# Designing a minibinder against a bacterial antibiotic biosynthesis monooxygenase

The target was a bacterial antibiotic biosynthesis monooxygenase.

Target sequence: MAIRVGLLVTIEAKPTKGDEVASFLESAQKLVEQEPATVTWYAVRLGPTSFGIFDTFGDDEGRQAHLSGAVAEALGKAAPDLLAAPPEIRPVEVLATTTRR

Starting binder: MRVEIEVEPEEAEEVVRELARELGIDQPFKYSPDYYSMLYNEKGDPIVVFRAGDKVKIVVRRN

A model of the two together, with the target as the first chain:
């Protein structure tokens, strides 16, 4: 599937919740694996309480499905307890990608 | 309970603010085509707002 669009997401955990956000993101992998339109999904730790997600889709319909799906629901349920602020969610155009099998 | 709503972009702020009031969400909201939003109350009842073609989609989940 050709990758065309993505989401750049930044997440800041509350001061004492960094490890819990990390665990949440690790557990979210199984939810993402159930999404047929999500082509790649990366959750990264940038610092003790700072995280990012970069994920990609073949088109906007796949991106919409992800935003309407179980990962977004789970994040919203966890956010009041774990996050210092609402996630920053930026839609992006994917200009180039490479992959090794 | 899950509800999906599509609105014109010019209607998004009013609709989201009304839904936020109903759920007790005390977060400001401004619509931007360059930025998608997640709002939530202390219970974790989220509203997700994003562009869908020439419309705006609003997904509400209540626990």
């Amino acid at each position: 599937m050709a990758i065309r669009v993505g989401l750049l997401v930044t997440i800041e955990a509350k001061p004492t919740k960094g490890d819990e956000v990390a665990s949440f993101l690790e557990s979210a992998q199984k939810l993402v694996e159930q999404e047929p339109a999500t082509v790649t999904w990366y959750a990264v730790r940038l610092g003790p309480t700072s995280f990012g997600i970069f994920d990609t889709f073949g088109d906007d319909e796949g991106r919409q499905a992800h935003l309407s799906g179980a990962v977004a629901e789970a994040l919203g349920k966890a956010a009041p307890d774990l996050l210092a602020a609402p996630p920053e969610i930026r839609p992006v155009e994917v200009l180039a990608t490479t992959t090794r099998r | 309970m899950r509800v999906e709503i599509e609105v014109e972009p010019e209607e998004a702020e009013e609709v989201v603010r009304e839904l936020a009031r109903e759920l007790g969400i005390d977060q400001p909201f401004k619509y931007s085509p360059d930025y998608y939003s997640m709002l939530y109350n202390e219970k974790g009842d989220p509203i997700v707002v994003f562009r869908a073609g020439d419309k705006v989609k609003i997904v509400v989940r209540r626990n």

All structures and outcomes here were computed, so treat them as plausible predictions that no experiment has checked.

## The binder's fourth strand and the loop at position 36

The first mutant combined K57E and R61E, and it ranked far below the starting design, which remained the template. On the binder's fourth strand, Lys57 had hydrogen-bonded to target Gln64. Binder Arg61 had formed a salt bridge with target Glu73 and hydrogen-bonded to the backbone of target Ser68 and Gly69. The mutant could not be placed reliably on the target. Losing those bonds and bringing a negative charge toward Glu73 were plausible causes, though neither edit was tested alone.

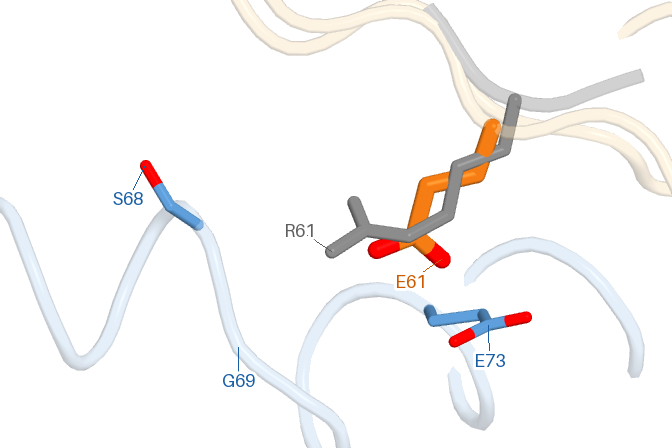
R61E laid onto the earlier design's pose, with the old side chain in gray, the new one in orange and target Ser68, Gly69 and Glu73 in blue. In every panel, a dashed line is a polar contact in that particular model; only those that persist from model to model count as bonds in the text.

With Y36M, predicted affinity decreased sharply. Tyr36, in a binder loop, had rested against target Leu7, Leu67, Ile89 and Pro91, while its backbone hydrogen-bonded to that of Ile89. The methionine version had no dependable binding position. In this template, a flexible hydrophobic chain was apparently a poor substitute for the ring.

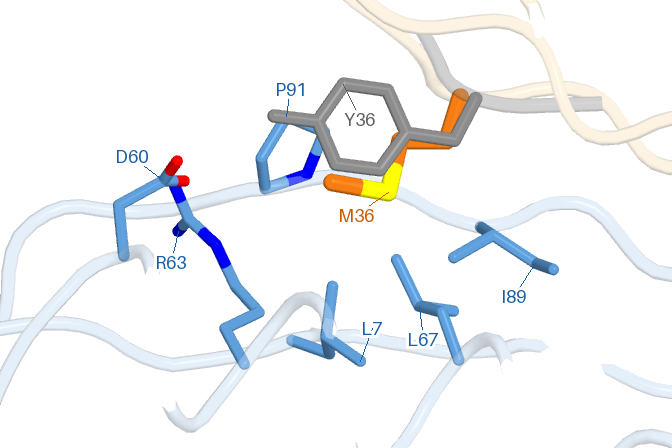
Y36M beside target Leu7, Leu67, Ile89 and Pro91.

R61F outperformed the template in silico by a wide margin. The binder gave up the arginine's salt bridge and hydrogen bonds, and Phe61 instead lay against target Ser68, Ala72 and Glu73. Elsewhere, binder Pro46 gained contact with target Lys77, and binder Arg51 no longer sat near the like charge of target Arg63. Small residues such as serine and alanine leave a helix surface accessible, and covering it with a flat ring was probably worth more than polar bonds that compete with water. This mutant became the template.

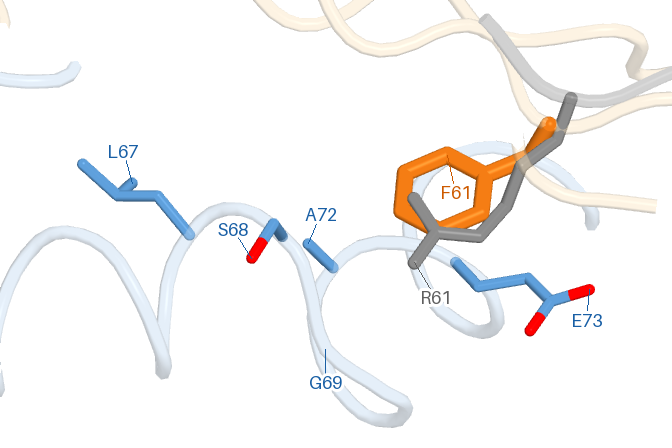
R61F with target Ser68, Gly69, Ala72 and Glu73.

Pairing Y36L with V59S gave a mutant that ranked much worse. Binder Leu36 kept the backbone bond and touched target Leu67 and Ile89, but did not reach Leu7 or Pro91. On the fourth strand, Ser59 only grazed target Ser68, which the valine had covered. Binder Arg2 and Glu4 picked up contacts with that serine, while Pro46 lost target Lys77. Thinner hydrophobic packing at either edited site could have been responsible.

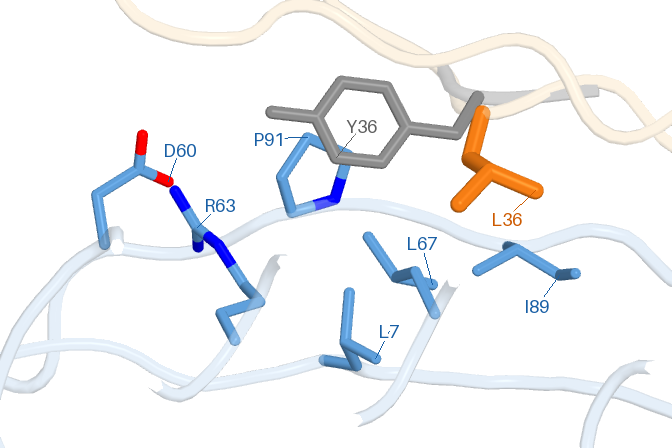
Y36L near target Leu7, Leu67, Ile89 and Pro91.

## The middle strands and their neighbours

Y35F and Y40L came next, and together they ranked lower than the template. In the binder loop, Phe35 leaned on target Arg90 just as the tyrosine had. On the second strand, Tyr40 had lain against target Ala79, Pro80 and Pro86, whereas Leu40 exchanged Pro80 for Gly76. Binder Pro46 also lost target Lys77. Aromatic rings stack well on prolines, so position 40 was the likelier cause, although the pairing left that unproven.

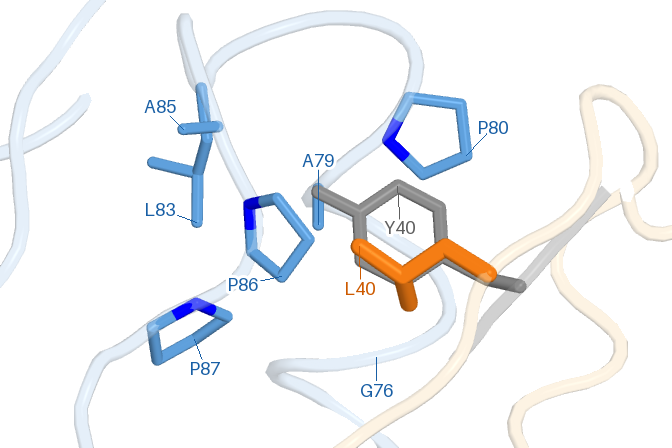
Y40L among target Gly76, Ala79, Pro80 and Pro86.

The mutant carrying R2H and Y40V underperformed in silico. Arg2, on the binder's first strand, had hydrogen-bonded to the backbone of target Ser68, which His2 scarcely reached. Binder Val40 held on to target Ala79 but lost both Pro80 and Pro86. A new contact between binder Val48 and target Leu67 evidently did not compensate for shortening these side chains.

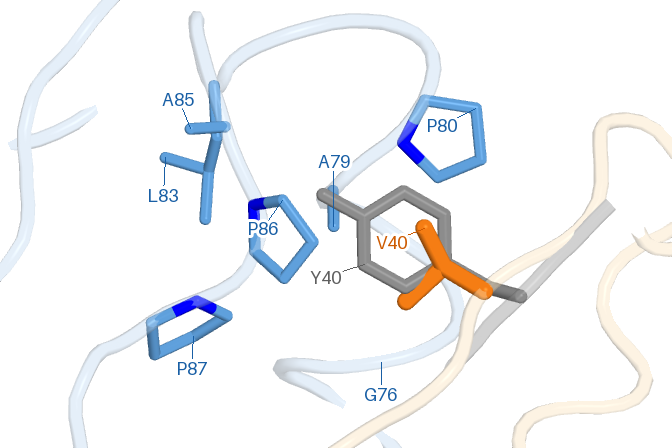
Y40V with target Ala79, Pro80 and Pro86.

When Y36M was combined with F50D, predicted affinity decreased steeply. Binder Met36 retained the backbone bond and most of the tyrosine's partners, but not target Leu7. On the third strand, Phe50 had covered target Gln64 and Leu67. Asp50 kept Leu67 and formed a salt bridge with target Arg63. Binder Arg51 made a backbone hydrogen bond to Arg63 but also brought its own positive charge close. Binder Lys57 lost its bond to Gln64, and Arg2 settled against target Ser68. Since Y36M had already done badly alone in the earlier template, the aspartate's share was unclear, but its salt bridge did not rescue the design.

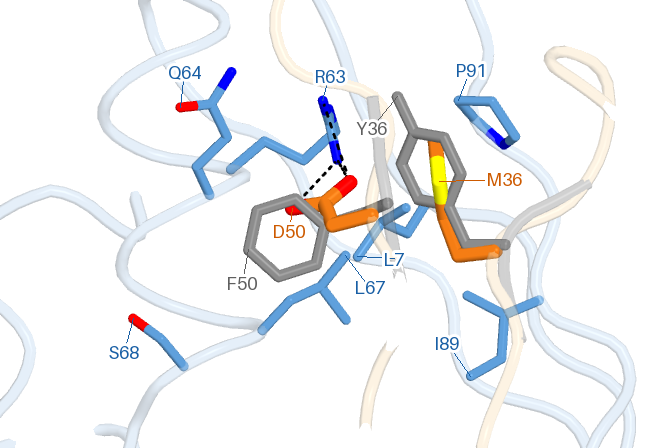
Y36M and F50D with target Leu7, Arg63, Gln64, Leu67, Ile89 and Pro91.

Y40W together with F50M ranked worse than the template. Binder Trp40 kept the tyrosine's partners and added target Leu83, Ala85 and Pro87, while Met50 touched target Gln64 and Leu67 as the phenylalanine had. The losses lay elsewhere: binder Met38 came away from target Gly76 and Pro87, and Pro46 from target Lys77. Binder Arg51 again approached target Arg63.

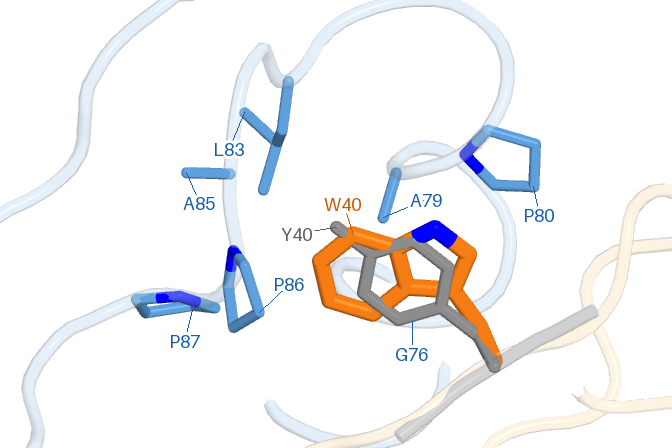
Y40W beside target Ala79, Pro80, Leu83, Ala85, Pro86 and Pro87.

On its own, Y40W also ranked lower, so the methionine was not needed to explain the previous result. The tryptophan made the same broad contacts, and again binder Met38 lost target Pro87 and binder Pro46 lost target Lys77. The larger ring seemed to gain its extra surface at the expense of its neighbours' fit.

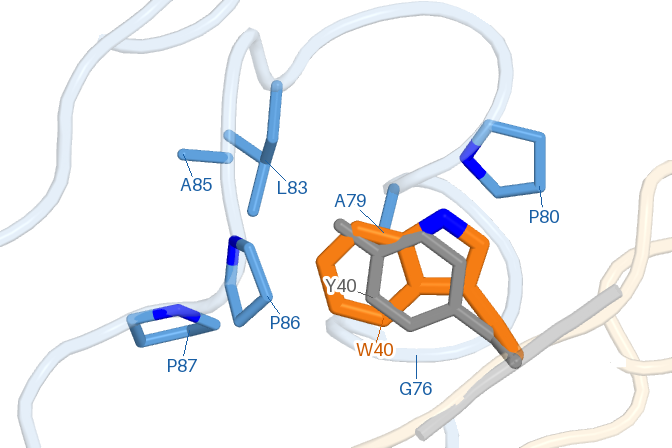
Y40W as a single edit, with target Gly76, Ala79, Pro80, Pro86 and Pro87.

## The loop and the strands facing target Gln64 and Ser68

Y36H underperformed heavily in silico. Binder His36 preserved the backbone bond and the contacts with target Leu67, Ile89 and Pro91, losing only Leu7, while binder Ala52 gained contact with target Gln64. So small a change in contacts did not explain so large a drop. One possibility was the cost of burying a polar imidazole among hydrophobic side chains.

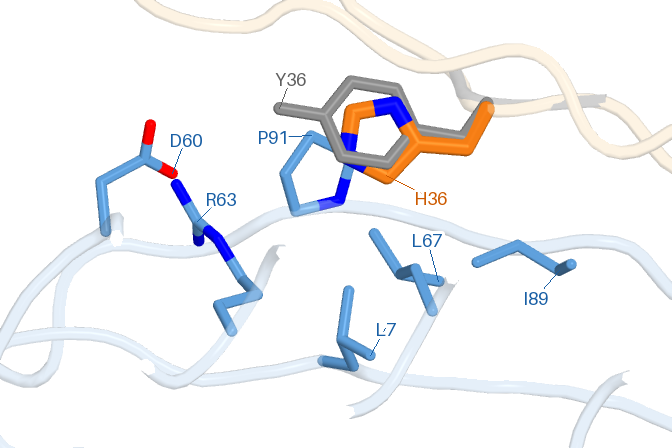
Y36H next to target Leu7, Leu67, Ile89 and Pro91.

For K57Y plus N63E, predicted affinity decreased. Binder Tyr57 made only glancing contact with target Gln64, losing the lysine's hydrogen bond, although binder Glu4 formed one to that residue. At the binder's C-terminus, Asn63 had hardly met target Lys77. Glu63 formed a salt bridge with it but also sat near the negative charge of target Glu73, so repulsion may have offset the attraction.

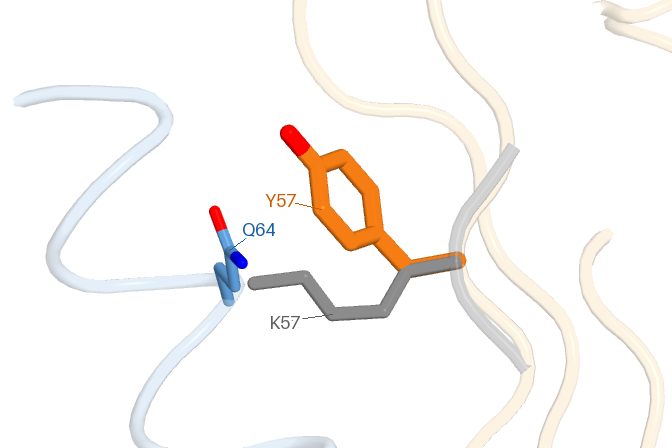
K57Y and target Gln64.

R2S with E4Q left the ranking essentially unchanged, and the template was kept. On the binder's first strand, Ser2 lost the arginine's hydrogen bond to the backbone of target Ser68, and position 4 only brushed that residue before and after. Binder Val48 gained contact with target Leu67. The Arg2 bond therefore looked dispensable, which suggested that Y40V had been the costly half of the earlier pairing with R2H.

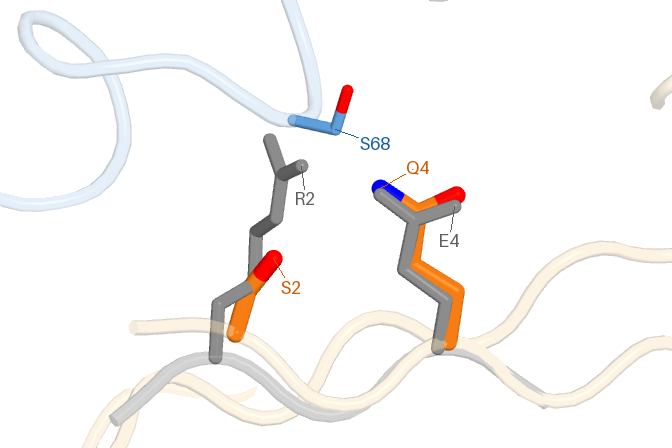
R2S and E4Q near target Ser68.

The combination of Y36A and F50M ranked higher and became the template, carrying Phe61 with it. Binder Ala36 kept its backbone bond and packing with target Ile89, but gave up Leu7, Leu67 and Pro91. Binder Met50 took over the phenylalanine's contacts with target Gln64 and Leu67.

The contacts alone did not account for the gain, particularly after the poor results of mutants with methionine, leucine or histidine at position 36. Perhaps tyrosine fitted the site well and alanine simply left the backbone pairing undisturbed, while the others filled the space awkwardly. Alternatively, the edits may have depended on each other, since Tyr36 and Phe50 had both touched target Leu67. Neither was tried alone, so the credit went to the pair.

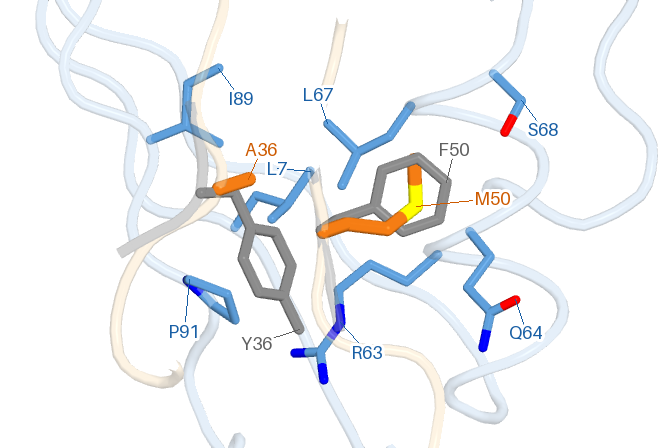
Y36A and F50M with target Leu7, Gln64, Leu67, Ile89 and Pro91.

## Around target Gly76 and Pro80

Y40W, repeated on the new template, ranked worse once more. Binder Trp40 again extended to target Leu83, Ala85 and Pro87, while binder Met38 lost Pro87 and binder Pro46 lost target Lys77. The same pattern in a different background strengthened the inference that tryptophan was too bulky here.

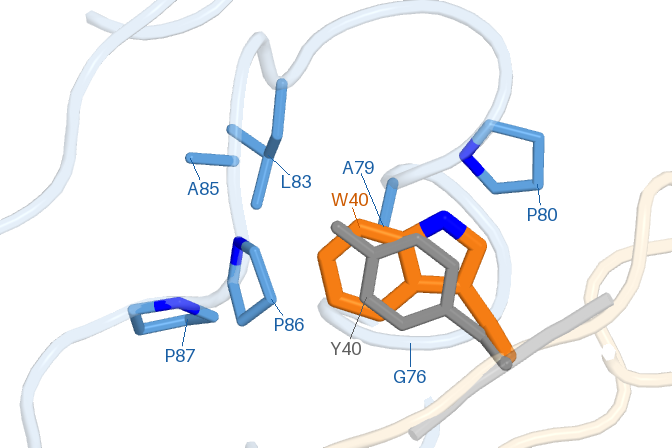
Y40W among target Ala79, Pro80, Leu83, Ala85, Pro86 and Pro87.

With E13D and P46S, predicted affinity increased, and both edits passed into the template. Position 13, in the binder's helix, had no lasting contact with the target as either residue. On the third strand, Pro46 had touched target Gly76 and Lys77, whereas Ser46 only skimmed Gly76. Binder Phe61 regained the contact with target Ala72 seen when it was first introduced. These changes offered little explanation. Removing a proline may have relaxed the strand, but an effect of Asp13 could not be excluded.

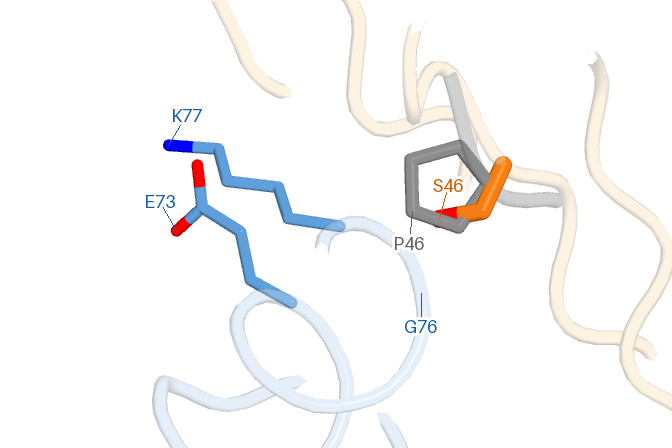
P46S beside target Glu73, Gly76 and Lys77.

N41W underperformed that template in silico. On the binder's second strand, both asparagine and tryptophan made only marginal contact with target Pro80. The large hydrophobic ring gained no packing, and the contacts gave no clear reason for the decline.

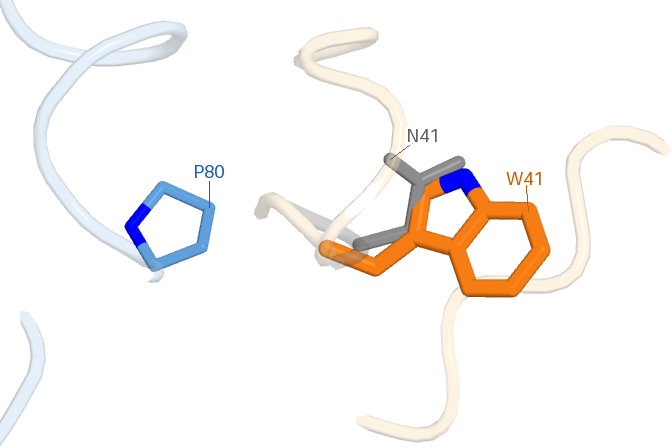
N41W and target Pro80.

## The whole interface

The best design carried E13D, Y36A, P46S, F50M and R61F. It ranked far above the start, and its interface was predicted with confidence.

Final binder: MRVEIEVEPEEADEVVRELARELGIDQPFKYSPDYASMLYNEKGDSIVVMRAGDKVKIVVFRN

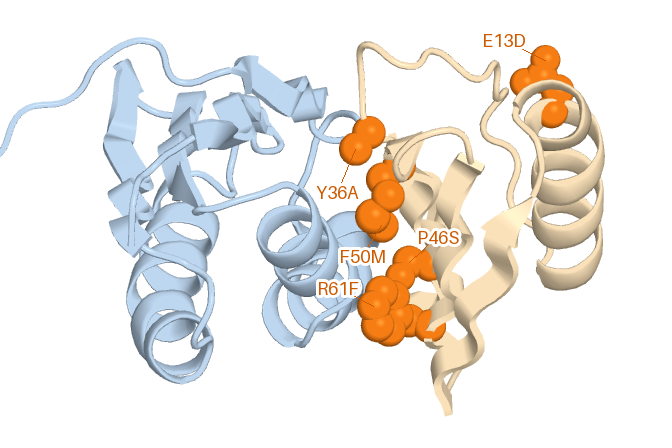
The final complex, with the target in pale blue, the binder in pale orange and the side chains that differ from the start as orange spheres.

The predictions favored a mostly hydrophobic binder face across the target's helical surface, together with a backbone hydrogen bond from binder position 36 to target Ile89. The clearest single gain was phenylalanine at binder position 61, over target Ser68, Ala72 and Glu73. Position 40 did best as tyrosine against target Ala79, Pro80 and Pro86. At positions 36 and 50, alanine with methionine was preferred to the original aromatic pair, and Ser46 was favored in company with Asp13.

The rest of the modelled interface came from unchanged binder residues. Met38, never edited, lay against target Ala72, Leu75, Gly76 and Pro87, and Tyr35 against target Glu88 and Arg90. Binder Val59 covered target Ser68, and Lys57 supplied a hydrogen bond to target Gln64, while Arg2 appeared replaceable.

The predictions argued against tryptophan at binder position 40 or 41, and against methionine or histidine at 36. From paired edits only, they also disfavored leucine at 36, smaller aliphatic residues at 40, serine at 59, tyrosine at 57 and acidic residues at 50, 57, 61 or 63. Extra contacts or a new salt bridge were no guarantee of higher predicted affinity, especially when neighbouring residues lost their own contacts.